A methionine on one helix of the target, a Mut7-C RNAse domain-containing protein from Bacteria candidate phyla, offered a binder both a flexible hydrophobic side chain and a backbone available for hydrogen bonding. All structures and effects described here were computed predictions of the interface, not measurements.

Target sequence: MKFICNGMLGKLCKLLRTCGIDTSYSNEGMALLLLARKEQRVILTRNTQLKDKQNVLFLELSDPREQLKNVIEHYKLHTDIHLFSRCIECNTELRHVRKTSIKGKVPYFTYKNFQEFAQCPQCGRVYWKGSHYKNMLREIEEVIKPDNCK

Starting minibinder, 68 residues: MITIKFEYKSVEELSKLAKELLKGMPSREDLLKFRSIFKYYAKKAKNPEVKKYFQERAEDMEILLEYV

Folding the sequences together gives this model.
């Protein structure tokens, strides 16, 4: 399932991409609606004029973490979450790369202490499973954690 | 119903106007007006690529009308 975020949903867009979910971003007014139709994307919006329209999820809460929970629960995306798989800036799928190929492209500490790297083929940004990844994983698990204690 | 008087517009001028329209939040009236304009120019076009271009722009207006 693919999404498009409008306007003020930039943080949500990056969170969805962090989850490995294909999410486009557009702030070009009505052009977003045409792009969503063309690419078969669900529209995520806070625009009340689009509430209850075809293929739209209206997001009432402003907190990006609550918005992420809403999207994942509404579309039942729990099994579609793949961290470390998608560029948060370009929305492209990451490629696993050999450590030697990214030497000099990450801080020395990172190069010495990590063995698995992924890279965006479009912008060249490098990703690894460091503290940022672990914090993101924990944050996402808290957001999508079912209420199994209740 | 609004009667639209057509003035001569080049394909380039109409394309620019359509792009500017889509950057904002056009009213239903604007969408109906541009749909009529694009349908008119699609009917008049002799070049098949120009005709297809305007047919697609009219269909874009139909899609957007679902959301206003």

The binder met this residue, the target's Met30, with the end of its first helix and the following loop. Its third helix lay across the target's Leu33, Leu34 and Arg37.

The first trial was p.Lys23Asp + p.Pro26Leu + p.Glu66Tyr. The binder's Lys23 had grazed the target's Gly29, Pro26 had rested on Met30, and Glu66 had formed a salt bridge with Arg37. The predicted verdict was detrimental. The variant could not be placed on the target with confidence. Losing the charge pair was a plausible cause, but the three changes could not be separated.

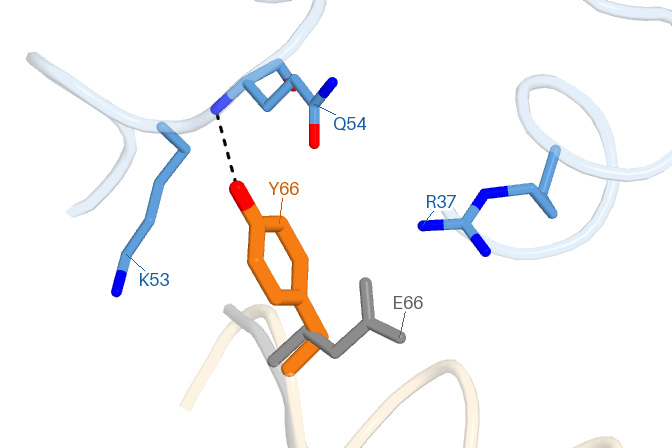
The p.Glu66Tyr site with the target's Arg37, Lys53 and Gln54, showing the old side chain in gray, the new in orange and target residues in blue. Here and below, any dashes link polar atoms that lie close in one sampled model; the text goes by what most predictions agree on, which may be fewer bonds.

Next, again from the starting design, came p.Gly24Gln, at a loop glycine whose backbone hydrogen-bonded to that of the target's Met30. The model said the interface was about as good as before. Gln24 made no lasting contact, and the binder also lost Val-free helix 1's backbone bond from Leu22 to the target's Ala31, along with Met25's packing on Gly29. The contacts did not explain why these losses cost so little.

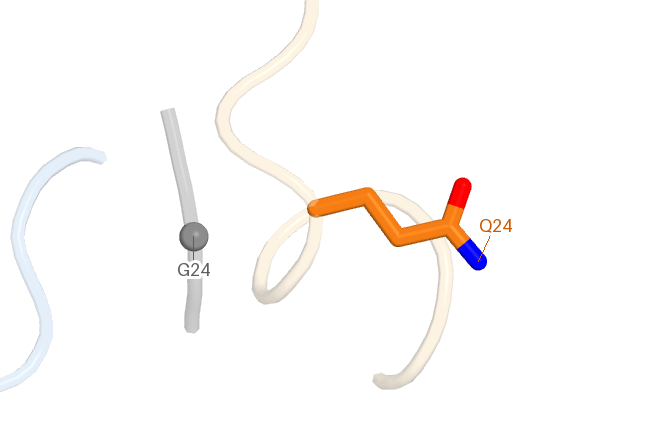
The p.Gly24Gln site, with the old binder laid onto the new pose and no target residue near enough to draw.

With p.Ile63Val, a third-helix side chain lying against the target's Leu34 and Arg37 lost one carbon. The computed outcome was essentially no change. Valine kept both contacts, although the binder's Tyr67 lost its hydrogen bond to the backbone of the target's Gln54. The extra carbon seemed dispensable, and the starting design remained the running best.

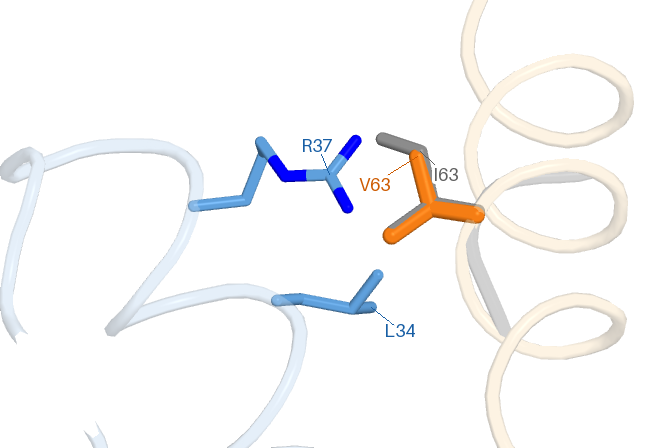
The p.Ile63Val site beside the target's Leu34 and Arg37.

The following trial, p.Leu22Val, changed a first-helix residue that packed on the target's Leu34 and made backbone hydrogen bonds with Met30 and Ala31. The substitution enhanced predicted affinity and became the running best. Val22 kept those interactions and added packing on Ala31, while the binder's Val68 reached Met30. A side chain branching close to the backbone probably fitted better against the small alanine.

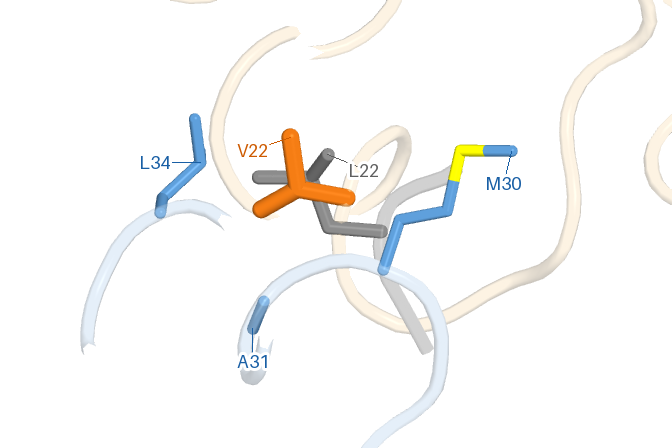
The p.Leu22Val site with the target's Met30, Ala31 and Leu34.

On that background, p.Ile63Leu revisited the isoleucine resting on the target's Leu34 and Arg37. The prediction judged it detrimental. Leucine touched the same residues, and the binder's Lys23 gained a backbone bond to the target's Gly29, but Tyr67 lost its hydrogen bond to Arg37 and its packing on Ile43. Since valine had been tolerated, moving the branch away from the beta carbon may have disturbed the neighbouring packing.

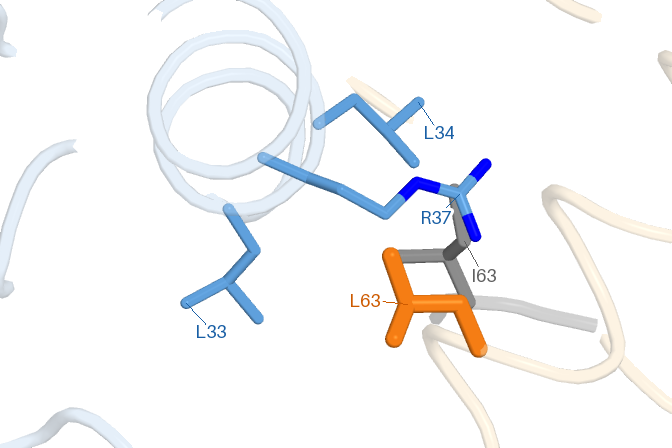
The p.Ile63Leu site with the target's Leu33, Leu34 and Arg37.

Then came p.Met25Trp + p.Pro26Ala + p.Lys33Ser. In the binder's loop, Met25 had packed on the target's Gly29 and Met30, and Pro26 on Met30; the binder's Lys33, in the second helix, had no regular partner. The model said the combination strengthened the interface, and all three were carried forward.

Trp25 kept methionine's contacts and extended to the target's Leu33 and Leu50, whereas Ala26 only brushed Met30 and Ser33 stayed clear. The binder's Val22 traded Leu34 for Met30, Val68 left Met30, and Tyr67 lost its bond to Arg37. Covering more hydrophobic surface with the broad indole ring was an attractive explanation, though tryptophan was not tested alone.

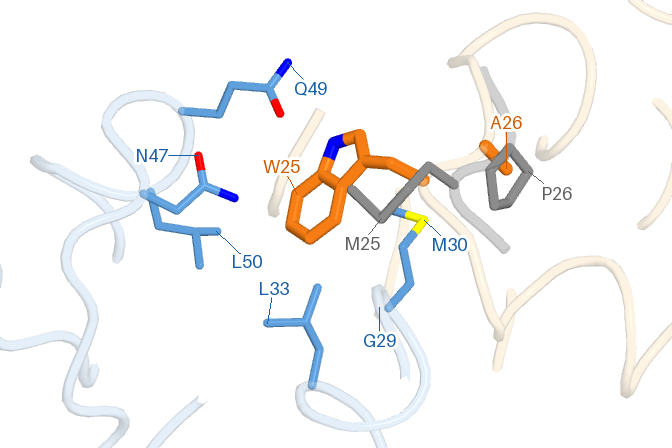
The p.Met25Trp and p.Pro26Ala sites with the target's Gly29, Met30, Leu33, Asn47, Gln49 and Leu50.

In p.Phe6Leu, the affected loop residue had no consistent contact with the target. The modelled outcome for engagement was little different, and the running best stood. Leu6 also stayed off the interface. The binder's Tyr67 recovered its hydrogen bond to the target's Arg37, suggesting that this bond alone counted for little.

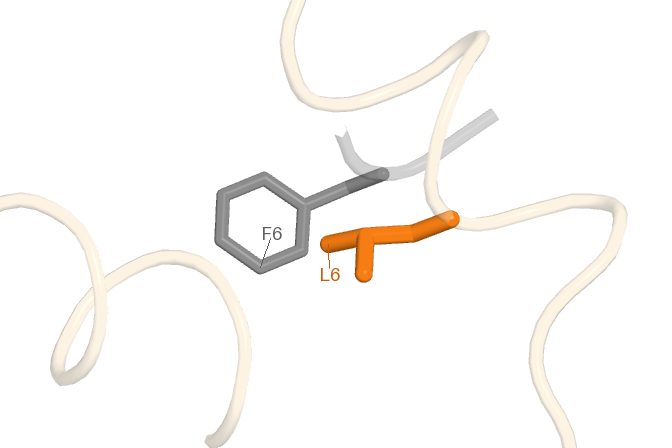
The p.Phe6Leu site, with no target residue close enough to draw.

The next trial was p.Leu31Lys + p.Ile63Lys + p.Glu66Leu. The binder's Leu31, in the second helix, had packed on the target's Met30, Ile63 on Leu34 and Arg37, and Glu66 had paired with Arg37. Together the substitutions greatly reduced predicted affinity. No reliable binding arrangement emerged. Two hydrophobic contacts had become positive charges, one beside an arginine that had just lost its acidic partner, and any of these changes could have contributed.

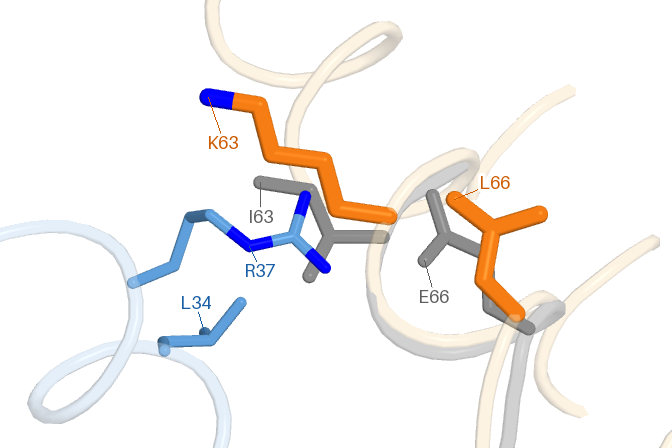
The p.Ile63Lys and p.Glu66Leu sites, laid onto the earlier design's pose, with the target's Leu34 and Arg37.

With p.Val22Ile, a carbon was added to the valine that packed on the target's Met30 and Ala31 and bonded to their backbone. The computed verdict was inconsequential, so valine stayed. Isoleucine preserved the hydrogen bonds and the Ala31 packing, but not the packing on Met30. Either beta-branched residue apparently suited this position.

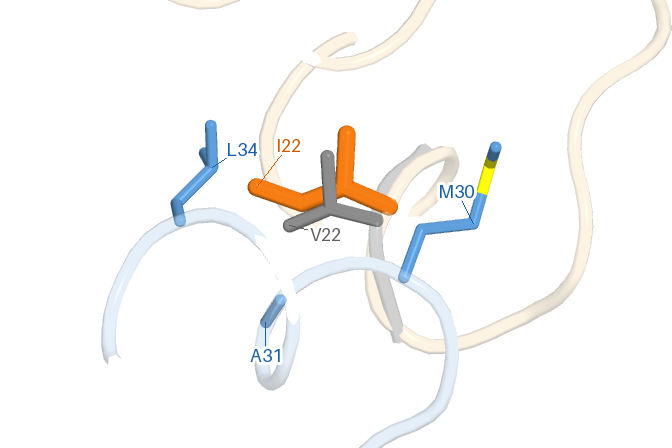
The p.Val22Ile site with the target's Met30, Ala31 and Leu34.

A turn earlier in the same helix, p.Ala18Tyr replaced an alanine that made no sustained target contact. The model said it strengthened the interface, and it joined the running best. Tyr18 only skimmed the target's Leu34. The binder's Tyr67 regained its bond to Arg37 and lost that to the Gln54 backbone, while Val22 stopped packing on Met30. The ring may have sheltered the edge of the hydrophobic patch, but so faint a contact did not fully account for the gain.

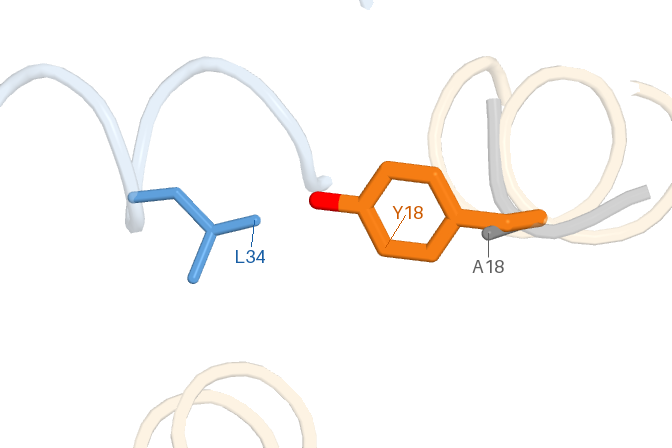
The p.Ala18Tyr site beside the target's Leu34.

Next was p.Lys23Arg + p.Leu31Ala + p.Leu64Glu. The binder's Lys23 had a backbone bond to the target's Gly29, its Leu31 lay on Met30, and its Leu64 contacted Met30, Leu33 and Leu34. The predicted outcome for engagement was a large loss. The model found no convincing placement for this variant. A carboxylate amid hydrophobic side chains would be costly to bury, and alanine offered Met30 less surface, though neither effect was isolated.

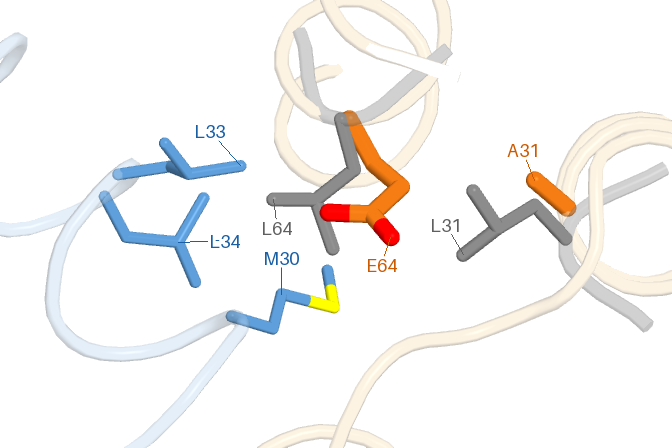
The p.Leu64Glu and p.Leu31Ala sites with the target's Met30, Leu33 and Leu34.

The binder's Asn47, a loop residue without a stable target contact, was changed by p.Asn47Asp. The substitution was roughly neutral for predicted affinity and was not kept. Aspartate found no partner either, so the new charge was presumably too remote to matter.

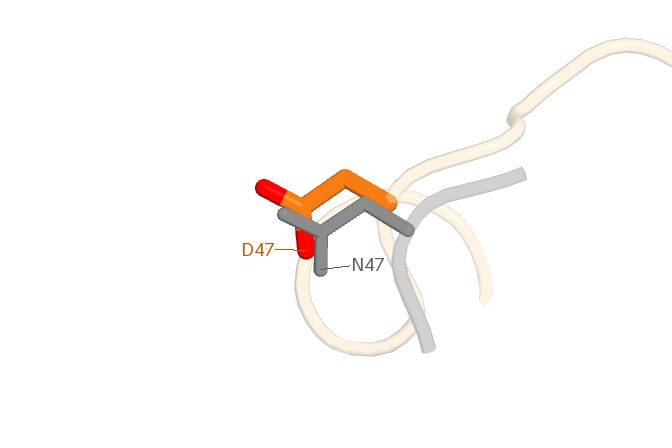
The p.Asn47Asp site, with no target residue within drawing range.

There followed p.Gly24Lys + p.Trp25Met + p.Ser33Lys, the latter two restoring starting residues. The binder's Gly24 had bonded to the backbone of the target's Met30, and Trp25 had covered Gly29, Met30, Leu33 and Leu50; the binder's Ser33 had been out of contact. The predicted verdict was strongly detrimental. Neither lysine engaged the target, and Met25 merely grazed Met30. Because glutamine at position 24 had earlier lost the same bond at little cost, removing the indole was a likely contributor, perhaps compounded by lysine altering the loop.

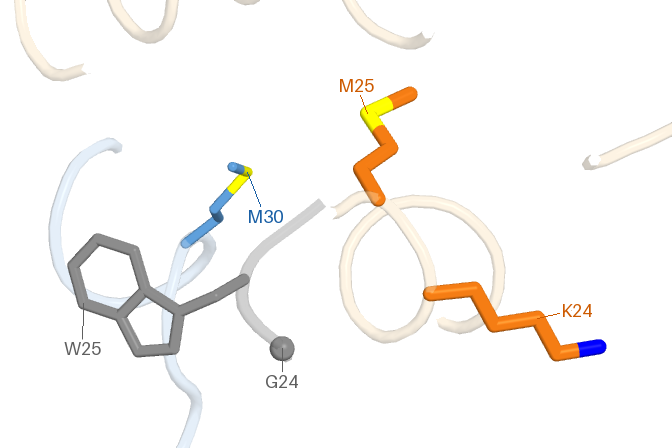
The p.Trp25Met and p.Gly24Lys sites with the target's Met30, the old binder laid onto the new pose.

In p.Lys23Glu + p.Asp60Pro + p.Leu64Phe, the binder's Lys23 had bonded through its backbone to the target's Gly29, Asp60 had leaned on Leu34, and Leu64 on Met30, Leu33 and Leu34. The model said the interface was greatly weakened. Glu23 lost the bond and only brushed the target's Glu28 and Gly29, while Val22 came off Ala31. Pro60 and Phe64 kept their predecessors' partners. Repulsion between the glutamates, a proline straining the helix and crowding by the phenyl ring were all possible causes.

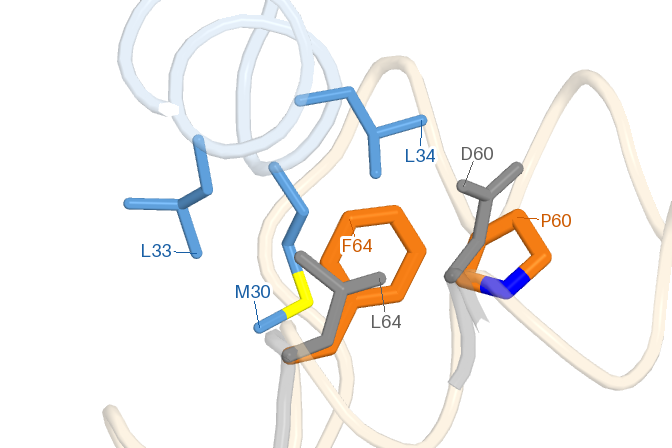
The p.Leu64Phe and p.Asp60Pro sites with the target's Met30, Leu33 and Leu34.

The charge of the binder's Glu29, a second-helix residue with no persistent target contact, was reversed by p.Glu29Lys. The computed outcome was no appreciable change, and glutamate stayed. Lysine also made no lasting contact, which probably explained the indifference.

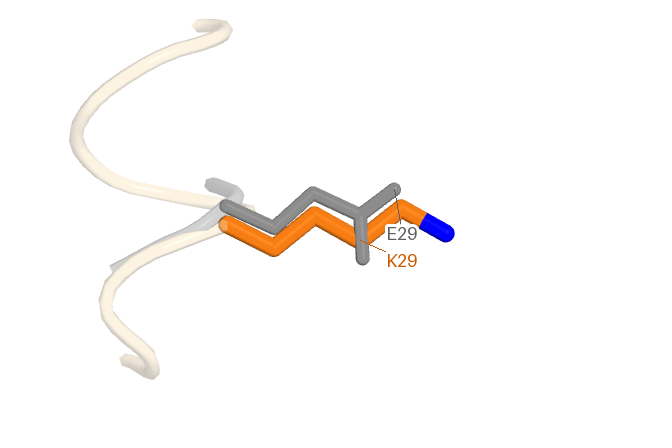
The p.Glu29Lys site, with no target residue near enough to show.

Then p.Val22Ile was tried with Tyr18 present, where valine packed on the target's Ala31 and bonded to the backbone of Met30 and Ala31. The substitution was again about neutral for predicted affinity and was not retained. Isoleucine reproduced these contacts, its extra carbon apparently adding nothing useful.

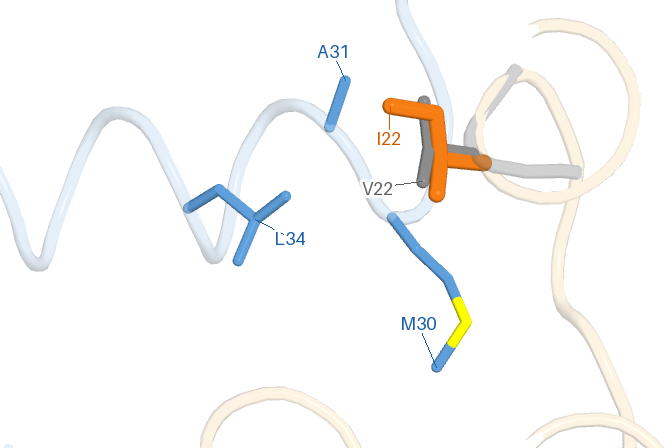
The p.Val22Ile site in the Tyr18 design, with the target's Met30, Ala31 and Leu34.

The best design overall carried p.Ala18Tyr + p.Leu22Val + p.Met25Trp + p.Pro26Ala + p.Lys33Ser. Its interface was modelled with confidence and was predicted to be far better than the starting one.

Final sequence: MITIKFEYKSVEELSKLYKELVKGWASREDLLSFRSIFKYYAKKAKNPEVKKYFQERAEDMEILLEYV

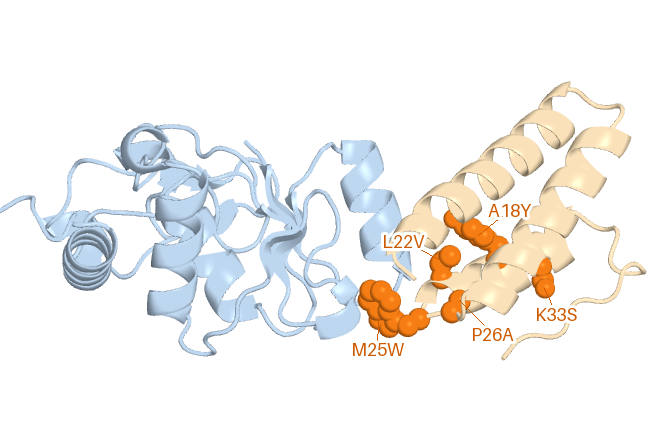
The whole final complex, with the target pale blue, the binder pale orange and side chains differing from the start as orange spheres.

The predictions favored a binder that enclosed the target's Met30 and its hydrophobic neighbours. Binder positions 22 to 24 supplied backbone hydrogen bonds to the target's Gly29, Met30 and Ala31, with valine or isoleucine suiting position 22. The best designs had tryptophan at 25, reaching the target's Leu33 and Leu50, and leucines at binder positions 31 and 64 against Met30. Tyrosine was preferred to alanine at 18, beside the target's Leu34.

Along the third helix, the predictions favored a beta-branched hydrophobic residue at 63 and retained Asp60 against the target's Leu34, Glu66 paired with Arg37, and Tyr67 lying on Leu33, Leu50 and Lys53. They argued directly against leucine at 63 and, on evidence from combined substitutions only, against charges at binder positions 31, 63 and 64, losing Trp25 or Glu66, and pairing proline at 60 with a bulkier residue at 64. The changes tried away from the interface, at binder positions 6, 29 and 47, offered no predicted gain.